The target is dihydroneopterin aldolase from Methanoculleus.

Target sequence: MITDREKAAFEAGIKLGALYHQFVGTPISRETADSVETAIEQAVSLQPCVTDVRVRLNREMMVSNRFGYSELAGRMLDAEVTTRVGTAVCRARLHLQDDYPMMEIVETHETARDTDHR

Starting minibinder sequence: GGYSMPQVKAKLKKLAKEFGDHPILENLLKKVDKSPVVILLHLRAALKFAKNDERAKKAYKQFINIIIERYPEMKEEFEEVLKKVN

The predicted pose of the binder on its target:
Amino acid sequence: MITDREKAAFEAGIKLGALYHQFVGTPISRETADSVETAIEQAVSLQPCVTDVRVRLNREMMVSNRFGYSELAGRMLDAEVTTRVGTAVCRARLHLQDDYPMMEIVETHETARDTDHR
Amino acid sequence: GGYSMPQVKAKLKKLAKEFGDHPILENLLKKVDKSPVVILLHLRAALKFAKNDERAKKAYKQFINIIIERYPEMKEEFEEVLKKVN
């Protein structure tokens, strides 16, 4: 039987994988990075099961081309996604660890079941 | 009436021939199969840089006009970006 904890973890993994690839090539600069981070958070927050998103782009990896911008690369992302299925919550992170874009579960837990949610 | 994705791709292929290998257009074309939210995010992020080059600006506007026909449910959002380019 597939549990809600397994489903929440699966959704978190899918979201991190999508996040790593979906925004590649987006024009960014150190000046505009804050607004792009916010836009990515808002876009990912619209996805099913997502309850929280935090995105940080590594400014030190931004190298401007002749048009004045850098192209977003997945390796620039330090992101954390929280998913929920039923009462199961999963928090997972994408970050560069020892030159590898690591995607890992940070923690999981269950919330109290709401028996009278009106 | 909205465009099918093959119709969109055909129009974008013609656009790419017309404006060459502009980096902003090249990266937009790679995202044509993505959700309209992802496309809109790219367009908004690109706006500052597209405005500074008349050739890129022209291609950017034409891309938006094609995408509006594909995703009429987000027409207002795309038109808002189009206004900011002008």
């Amino acid at each position: 039987m597939i549990t809600d904890r397994e489903k929440a973890a699966f959704e978190a993994g899918i979201k991190l994988g999508a996040l790593y690839h979906q925004f590649v090539g987006t024009p960014i600069s150190r000046e505009t990075a804050d607004s792009v981070e916010t836009a990515i958070e808002q876009a990912v927050s619209l996805q099913p099961c997502v309850t929280d998103v935090r995105v940080r782009l590594n400014r030190e990896m931004m190298v401007s081309n002749r048009f004045g911008y850098s192209e977003l690369a997945g390796r620039m992302l330090d992101a954390e996604v929280t998913t929920r299925v039923g009462t199961a919550v999963c928090r997972a992170r994408l970050h560069l660890q020892d030159d590898y874009p690591m995607m890992e579960i940070v923690e999981t837990h269950e919330t109290a079941r709401d028996t009278d949610h009106r | 009436g909205g465009y099918s994705m093959p119709q969109v791709k055909a129009k974008l292929k013609k656009l790419a021939k017309e404006f060459g290998d502009h980096p902003i257009l090249e990266n937009l074309l790679k995202k044509v199969d993505k959700s309209p939210v992802v496309i809109l995010l790219h367009l908004r992020a690109a706006l500052k840089f597209a405005k500074n080059d008349e050739r890129a600006k022209k291609a950017y506007k034409q891309f938006i006009n094609i995408i509006i026909e594909r995703y009429p449910e987000m027409k207002e959002e795309f038109e808002e970006v189009l206004k900011k380019v002008n």

All structures and binding outcomes described here are computed predictions, not measurements.

## Mutant 1: position 59

With Ala59Gly in place, predicted binding is stronger than for the starting design. Neither residue makes lasting contact with the target from this site in binder helix 4. Elsewhere, binder Ile24 picks up target Phe67 and binder Asn27 leaves target Gly25, an exchange that does not clearly explain the gain. This mutant becomes the template, the best design so far, on which further edits are made.

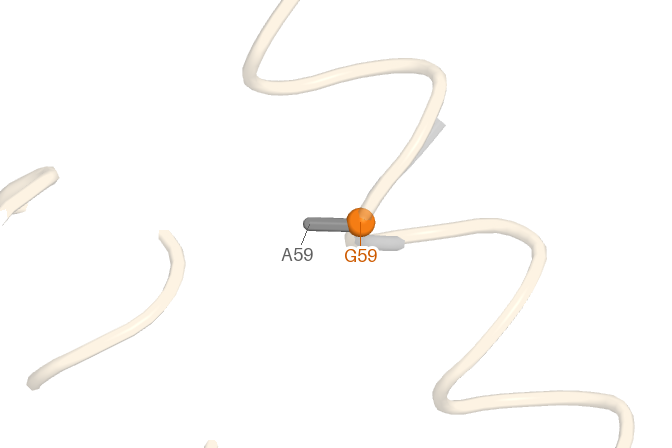
Ala59Gly, with the old side chain gray and the new orange; target residues, otherwise blue, are too distant to appear. In every panel, a dashed line is a polar contact in that particular model; only those that persist from model to model count as bonds in the text.

## Mutant 2: positions 27, 41 and 71

The Asn27Thr, Leu41Val and Tyr71Phe variant is predicted to gain affinity. In binder helix 2, Thr27 rests against target Gly25, whereas asparagine hydrogen-bonded to target Glu71. In helix 3, the shorter Val41 retains target Phe23 and Ala39 but gives up Ile40. Binder loop position 71 remains out of steady contact, while binder His42 gains target Thr26. No edit can be credited alone, and all three pass into the template.

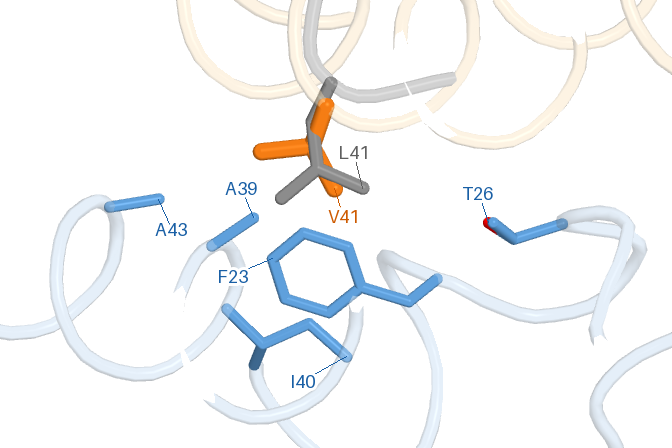
Leu41Val beside target Phe23, Ala39 and Ile40.

## Mutant 3: position 42

Swapping in His42Ser is expected to leave a far weaker binder, so the template keeps histidine. Its ring, on helix 3, lies against Thr26 and Pro27 of a target strand, which serine scarcely reaches. Binder Lys31 also loses its contact with target Phe23 and its hydrogen bond to Thr26, suggesting that the ring supports neighbouring interactions.

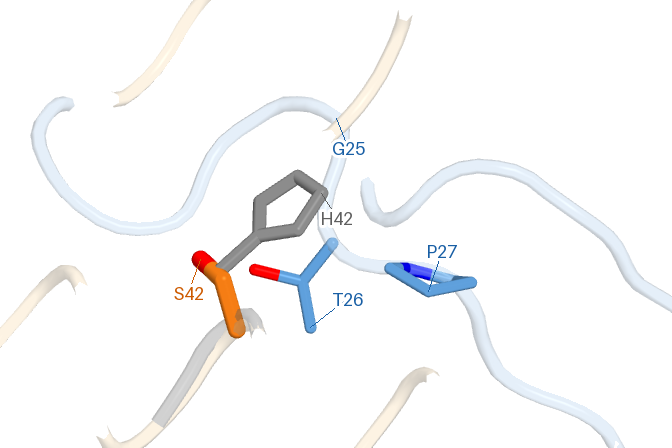
His42Ser beside target Gly25, Thr26 and Pro27.

## Mutant 4: position 49

Given Phe49Met, the binder is predicted to bind far worse, and the edit is dropped. From helix 3, phenylalanine covers target Pro27 and the loop residues Gly68 and Tyr69. Methionine keeps Pro27 and Tyr69 and extends to target Ile28, Ser29 and Thr32, but misses Gly68. A flat, rigid ring probably fits this surface better than a flexible chain does.

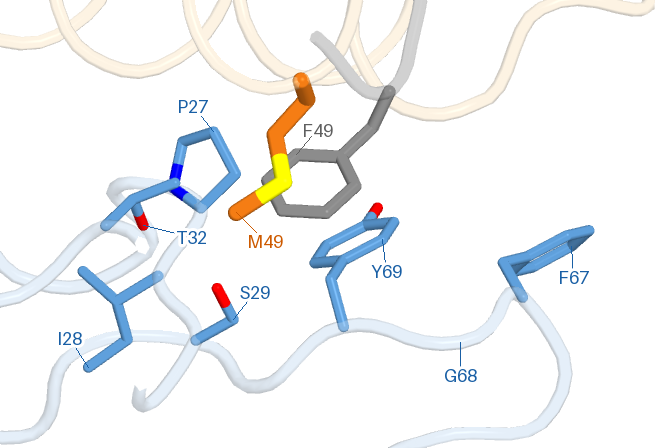
Phe49Met among target Pro27, Ser29, Thr32, Gly68 and Tyr69.

## Mutant 5: position 50

If Ala50Val is introduced, the target is expected to find the binder a looser partner. Neither side chain steadily touches the target, yet binder Lys31 and His42 both disengage from target Thr26. The branched valine may disturb the seating of helix 3, which would make the effect indirect. Alanine stays.

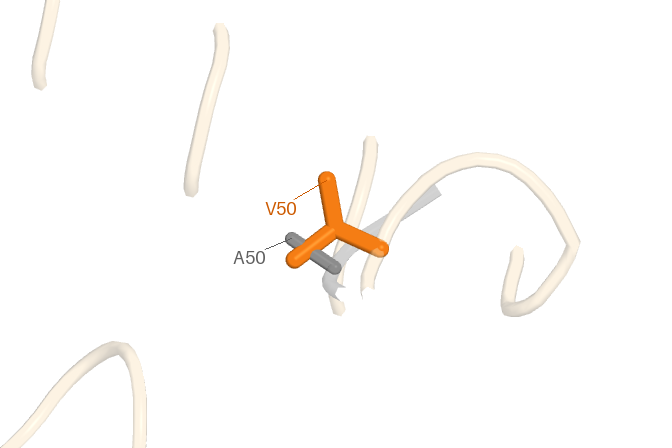
Ala50Val, with no target residue near enough to draw.

## Mutant 6: positions 41, 45 and 49

The Val41His, Ala45Tyr and Phe49Trp variant performs far worse than the template in the predictions and is set aside. In the template, Val41 meets target Phe23 and Ala39, while Ala45 and Phe49 share target Pro27. Enlarging all three may overcrowd this face of helix 3, but the mutant cannot be placed reliably on the target, so its contacts are unknown.

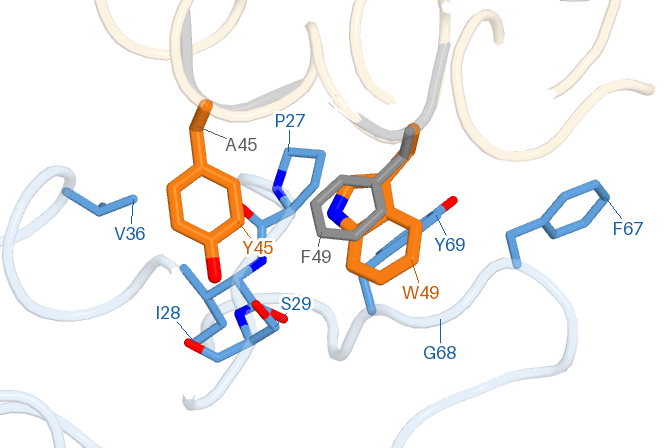
Ala45Tyr and Phe49Trp laid onto the earlier design's pose, near target Pro27, Val36 and Tyr69.

## Mutant 7: positions 41, 46 and 48

With Val41Ile, Ala46Pro and Lys48Leu in place, computed binding is far weaker, and no dependable bound arrangement emerges. In the template, Ala46 touches target Pro27, and Lys48 only brushes target Glu31 and Thr32. Proline lacks the backbone hydrogen-bond donor that a helix uses and could distort helix 3, although the other edits may contribute. None is kept.

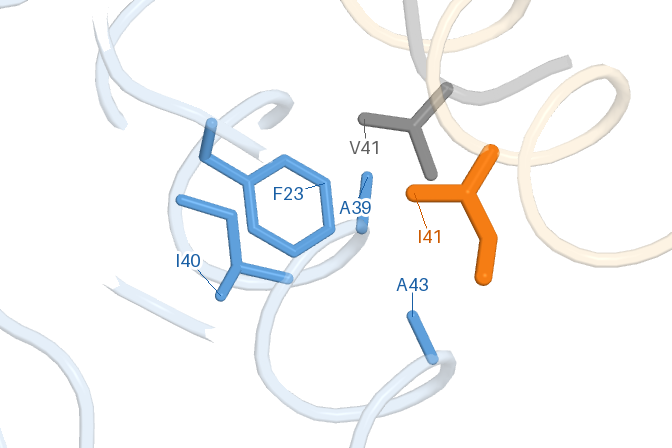
Val41Ile beside target Phe23, Ala39 and Ile40.

## Mutant 8: positions 27, 45 and 46

The Thr27Asn, Ala45Met and Ala46Phe variant suffers a large predicted loss of affinity and is discarded. Its position on the target is uncertain. Both template alanines sit against target Pro27, where bulky replacements might hold the helix away, but their effect cannot be separated from the return to asparagine.

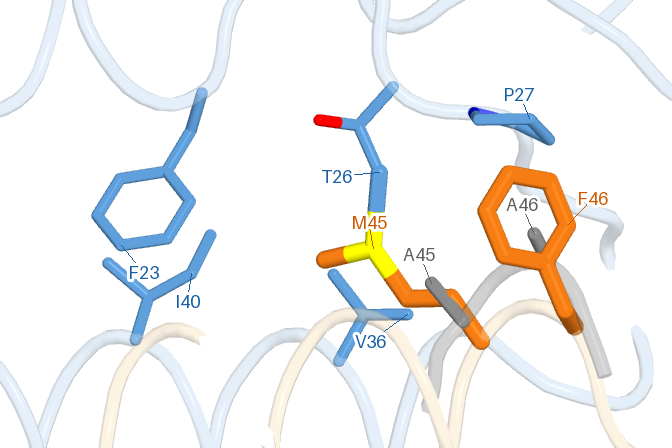
Ala45Met and Ala46Phe near target Phe23, Pro27 and Val36.

## Mutant 9: position 49

Swapping in Phe49Glu gives a far weaker binder in the model. Glutamate still touches target Pro27 and Tyr69 and adds hydrogen bonds to target Ser29 and Thr32, but loses Gly68. These bonds apparently cannot repay the loss of the ring and the cost of partly burying a charge. The template retains Phe49.

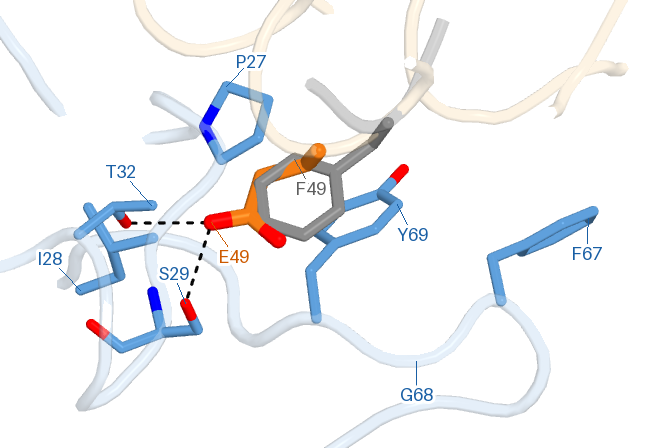
Phe49Glu among target Pro27, Ser29, Thr32 and Tyr69.

## Mutant 10: positions 24, 46 and 49

If given Ile24Val, Ala46Trp and Phe49Asp, the binder is expected to bind far worse. No trustworthy complex is obtained, and the edits are dropped. The template's Ile24 lies against target Phe67 and Tyr69. Shortening it while replacing Phe49 with a charge plausibly strips nonpolar cover from that loop, and tryptophan may crowd target Pro27.

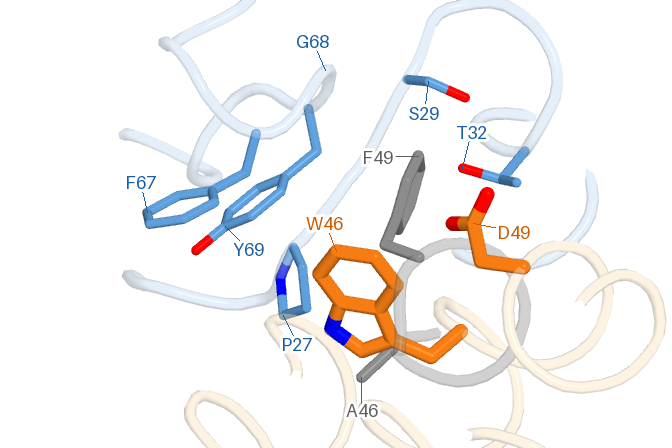
Phe49Asp and Ala46Trp near target Pro27, Gly68 and Tyr69.

## Mutant 11: position 42

Introducing His42Gln makes the binder a looser predicted partner, so histidine again stays. Glutamine touches and hydrogen-bonds to target Thr26 but loses Pro27. The penalty is milder than with serine, consistent with a longer side chain replacing part of the ring's packing.

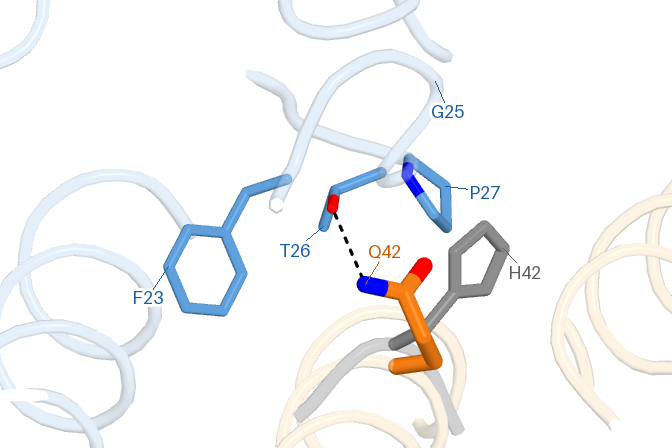
His42Gln beside target Thr26 and Pro27.

## Mutant 12: positions 31, 34 and 49

The Lys31Phe, Lys34Asp and Phe49His variant is predicted to perform far worse than the template and is rejected. Binder Lys31, in helix 2, lies against target Phe23 and hydrogen-bonds to Thr26 and the Val24 backbone. A phenyl ring cannot donate these bonds and merely grazes the region. Binder Asp34 loses a marginal contact with target Gln22, and His49 keeps only target Tyr69. Losses at either 31 or 49 could account for the result.

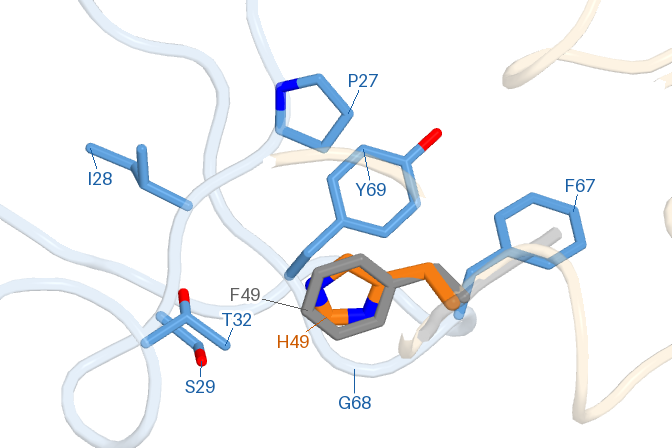
Phe49His near target Pro27, Gly68 and Tyr69.

## Mutant 13: positions 26, 29 and 53

With Glu26Gly, Leu29Lys and Asp53Asn in place, modelled binding is far weaker, and the template stands. Binder positions 26 and 29 have no stable target contact before or after, and Asn53 loses only a faint touch on target Phe67, so direct contacts explain little. Glycine or the new lysine may unsettle helix 2, whose Thr27 and Lys31 lose their packing against target Gly25 and Phe23, respectively.

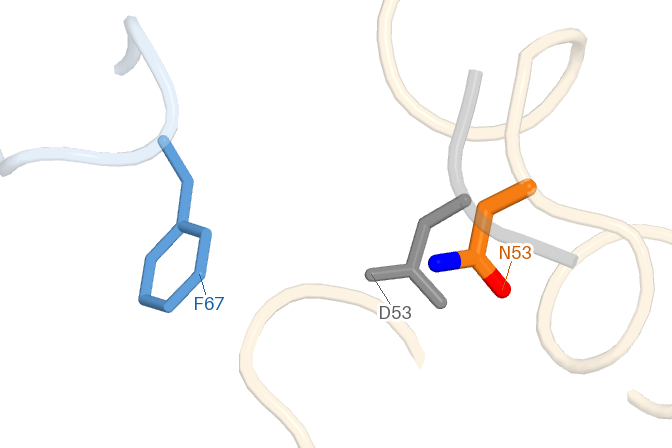
Asp53Asn near target Phe67.

## Mutant 14: positions 23, 42 and 48

The Pro23Trp, His42Phe and Lys48Glu variant loses much of its predicted affinity and is not retained. Binder Trp23 spreads from target Phe67 onto Pro27 and Tyr69, while binder Ile24 loses Tyr69. Phe42 keeps target Thr26 but trades Pro27 for Phe23 and Gly25, and Glu48 settles against target Thr32. The new contacts seem to displace more useful ones, though no single edit can be blamed.

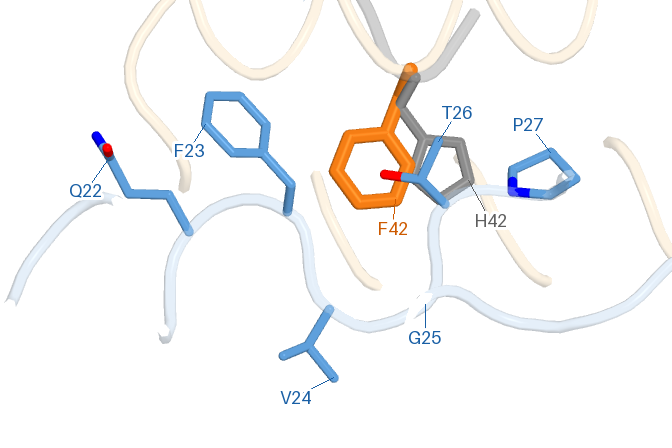
His42Phe beside target Phe23, Gly25, Thr26 and Pro27.

## Mutant 15: positions 41, 44 and 46

Swapping in Val41Leu, Arg44Gln and Ala46Gly is expected to leave a binder about as good as the template. Leu41 regains target Ile40, Gly46 largely withdraws from target Pro27, and position 44 has no persistent contact either way. Binder His42 also loses target Thr26. These changes may be individually minor or may cancel out, and the template is unchanged.

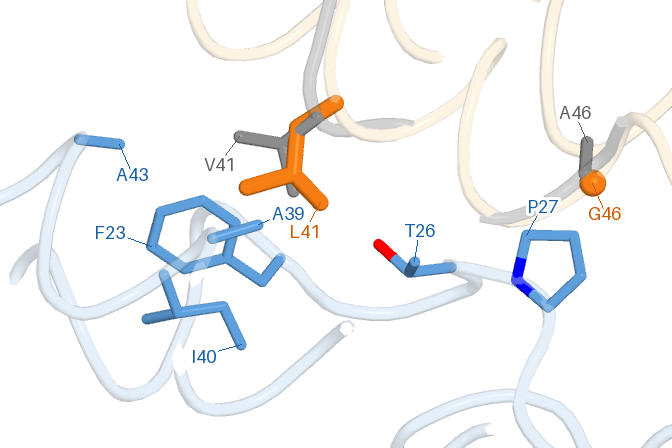
Val41Leu and Ala46Gly near target Phe23, Pro27 and Ile40.

## Mutant 16: positions 31, 38 and 41

Given Lys31His, Val38Thr and Val41Met, the binder is predicted to bind far worse. His31 touches target Gly25 but lacks lysine's hydrogen bonds, and the more polar Thr38 keeps target Gln22 while losing Phe23. Met41 preserves valine's partners, yet binder Val37 separates from target Ala43 and Leu46. Both polar anchoring and nonpolar packing appear to suffer, and the edits are dropped.

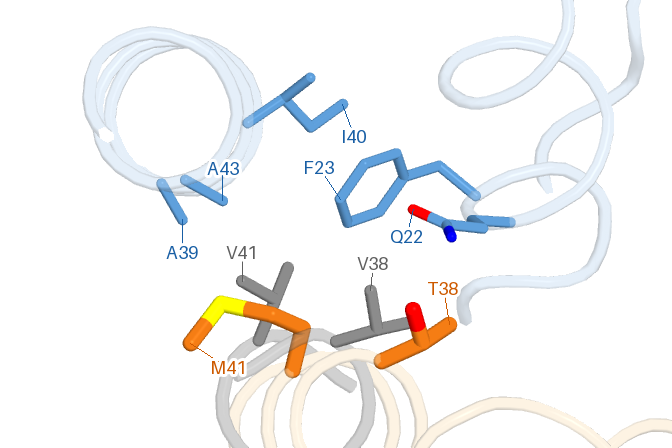
Val41Met and Val38Thr near target Gln22, Phe23 and Ala39.

## Mutant 17: positions 27, 29 and 41

With Thr27Asn, Leu29Lys and Val41Leu built in, the target is expected to find the binder a looser partner. Asn27 trades target Gly25 for its original hydrogen bond to Glu71, Leu41 recovers target Ile40, and position 29 stays off the interface. Binder Lys31 and His42, however, both lose target Thr26. Since mutant 15 accommodates Leu41, the helix 2 edits are the likelier, though unproven, cause. None is carried forward.

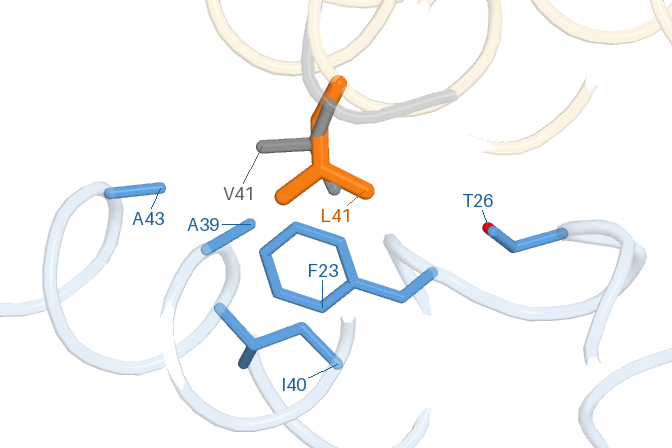
Val41Leu beside target Phe23, Ala39 and Ile40.

## The resulting design

The best design is mutant 2, which carries Asn27Thr, Leu41Val, Ala59Gly and Tyr71Phe. Its predicted binding is far better than that of the starting design, and its interface is modelled with confidence.

Final sequence: GGYSMPQVKAKLKKLAKEFGDHPILETLLKKVDKSPVVILVHLRAALKFAKNDERAKKGYKQFINIIIERFPEMKEEFEEVLKKVN

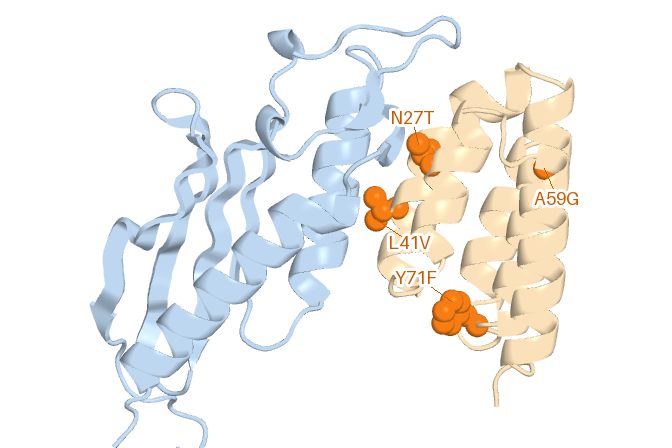
The final complex, with the target pale blue, the binder pale orange and side chains that differ from the start as orange spheres.

The predictions favor a binder that fits closely around target Thr26 and Pro27. The clearest evidence, from single edits, supports histidine at binder position 42 and phenylalanine at 49, the latter bridging target Pro27 to Gly68 and Tyr69. Combined edits suggest small residues at 45 and 46, a hydrogen-bonding lysine at 31, threonine at 27, and valine or leucine at 41. Nonpolar side chains complete the modelled interface, with binder Pro23 and Ile24 on the target's Phe67 loop and binder Val37 and Val38 against its helices.

The predictions disfavor bulk or proline at the small positions of helix 3, valine at 50, and combinations containing lysine at 29. They also disfavor exchanging the rings at 42 and 49 for side chains that offer new hydrogen bonds at the expense of packing.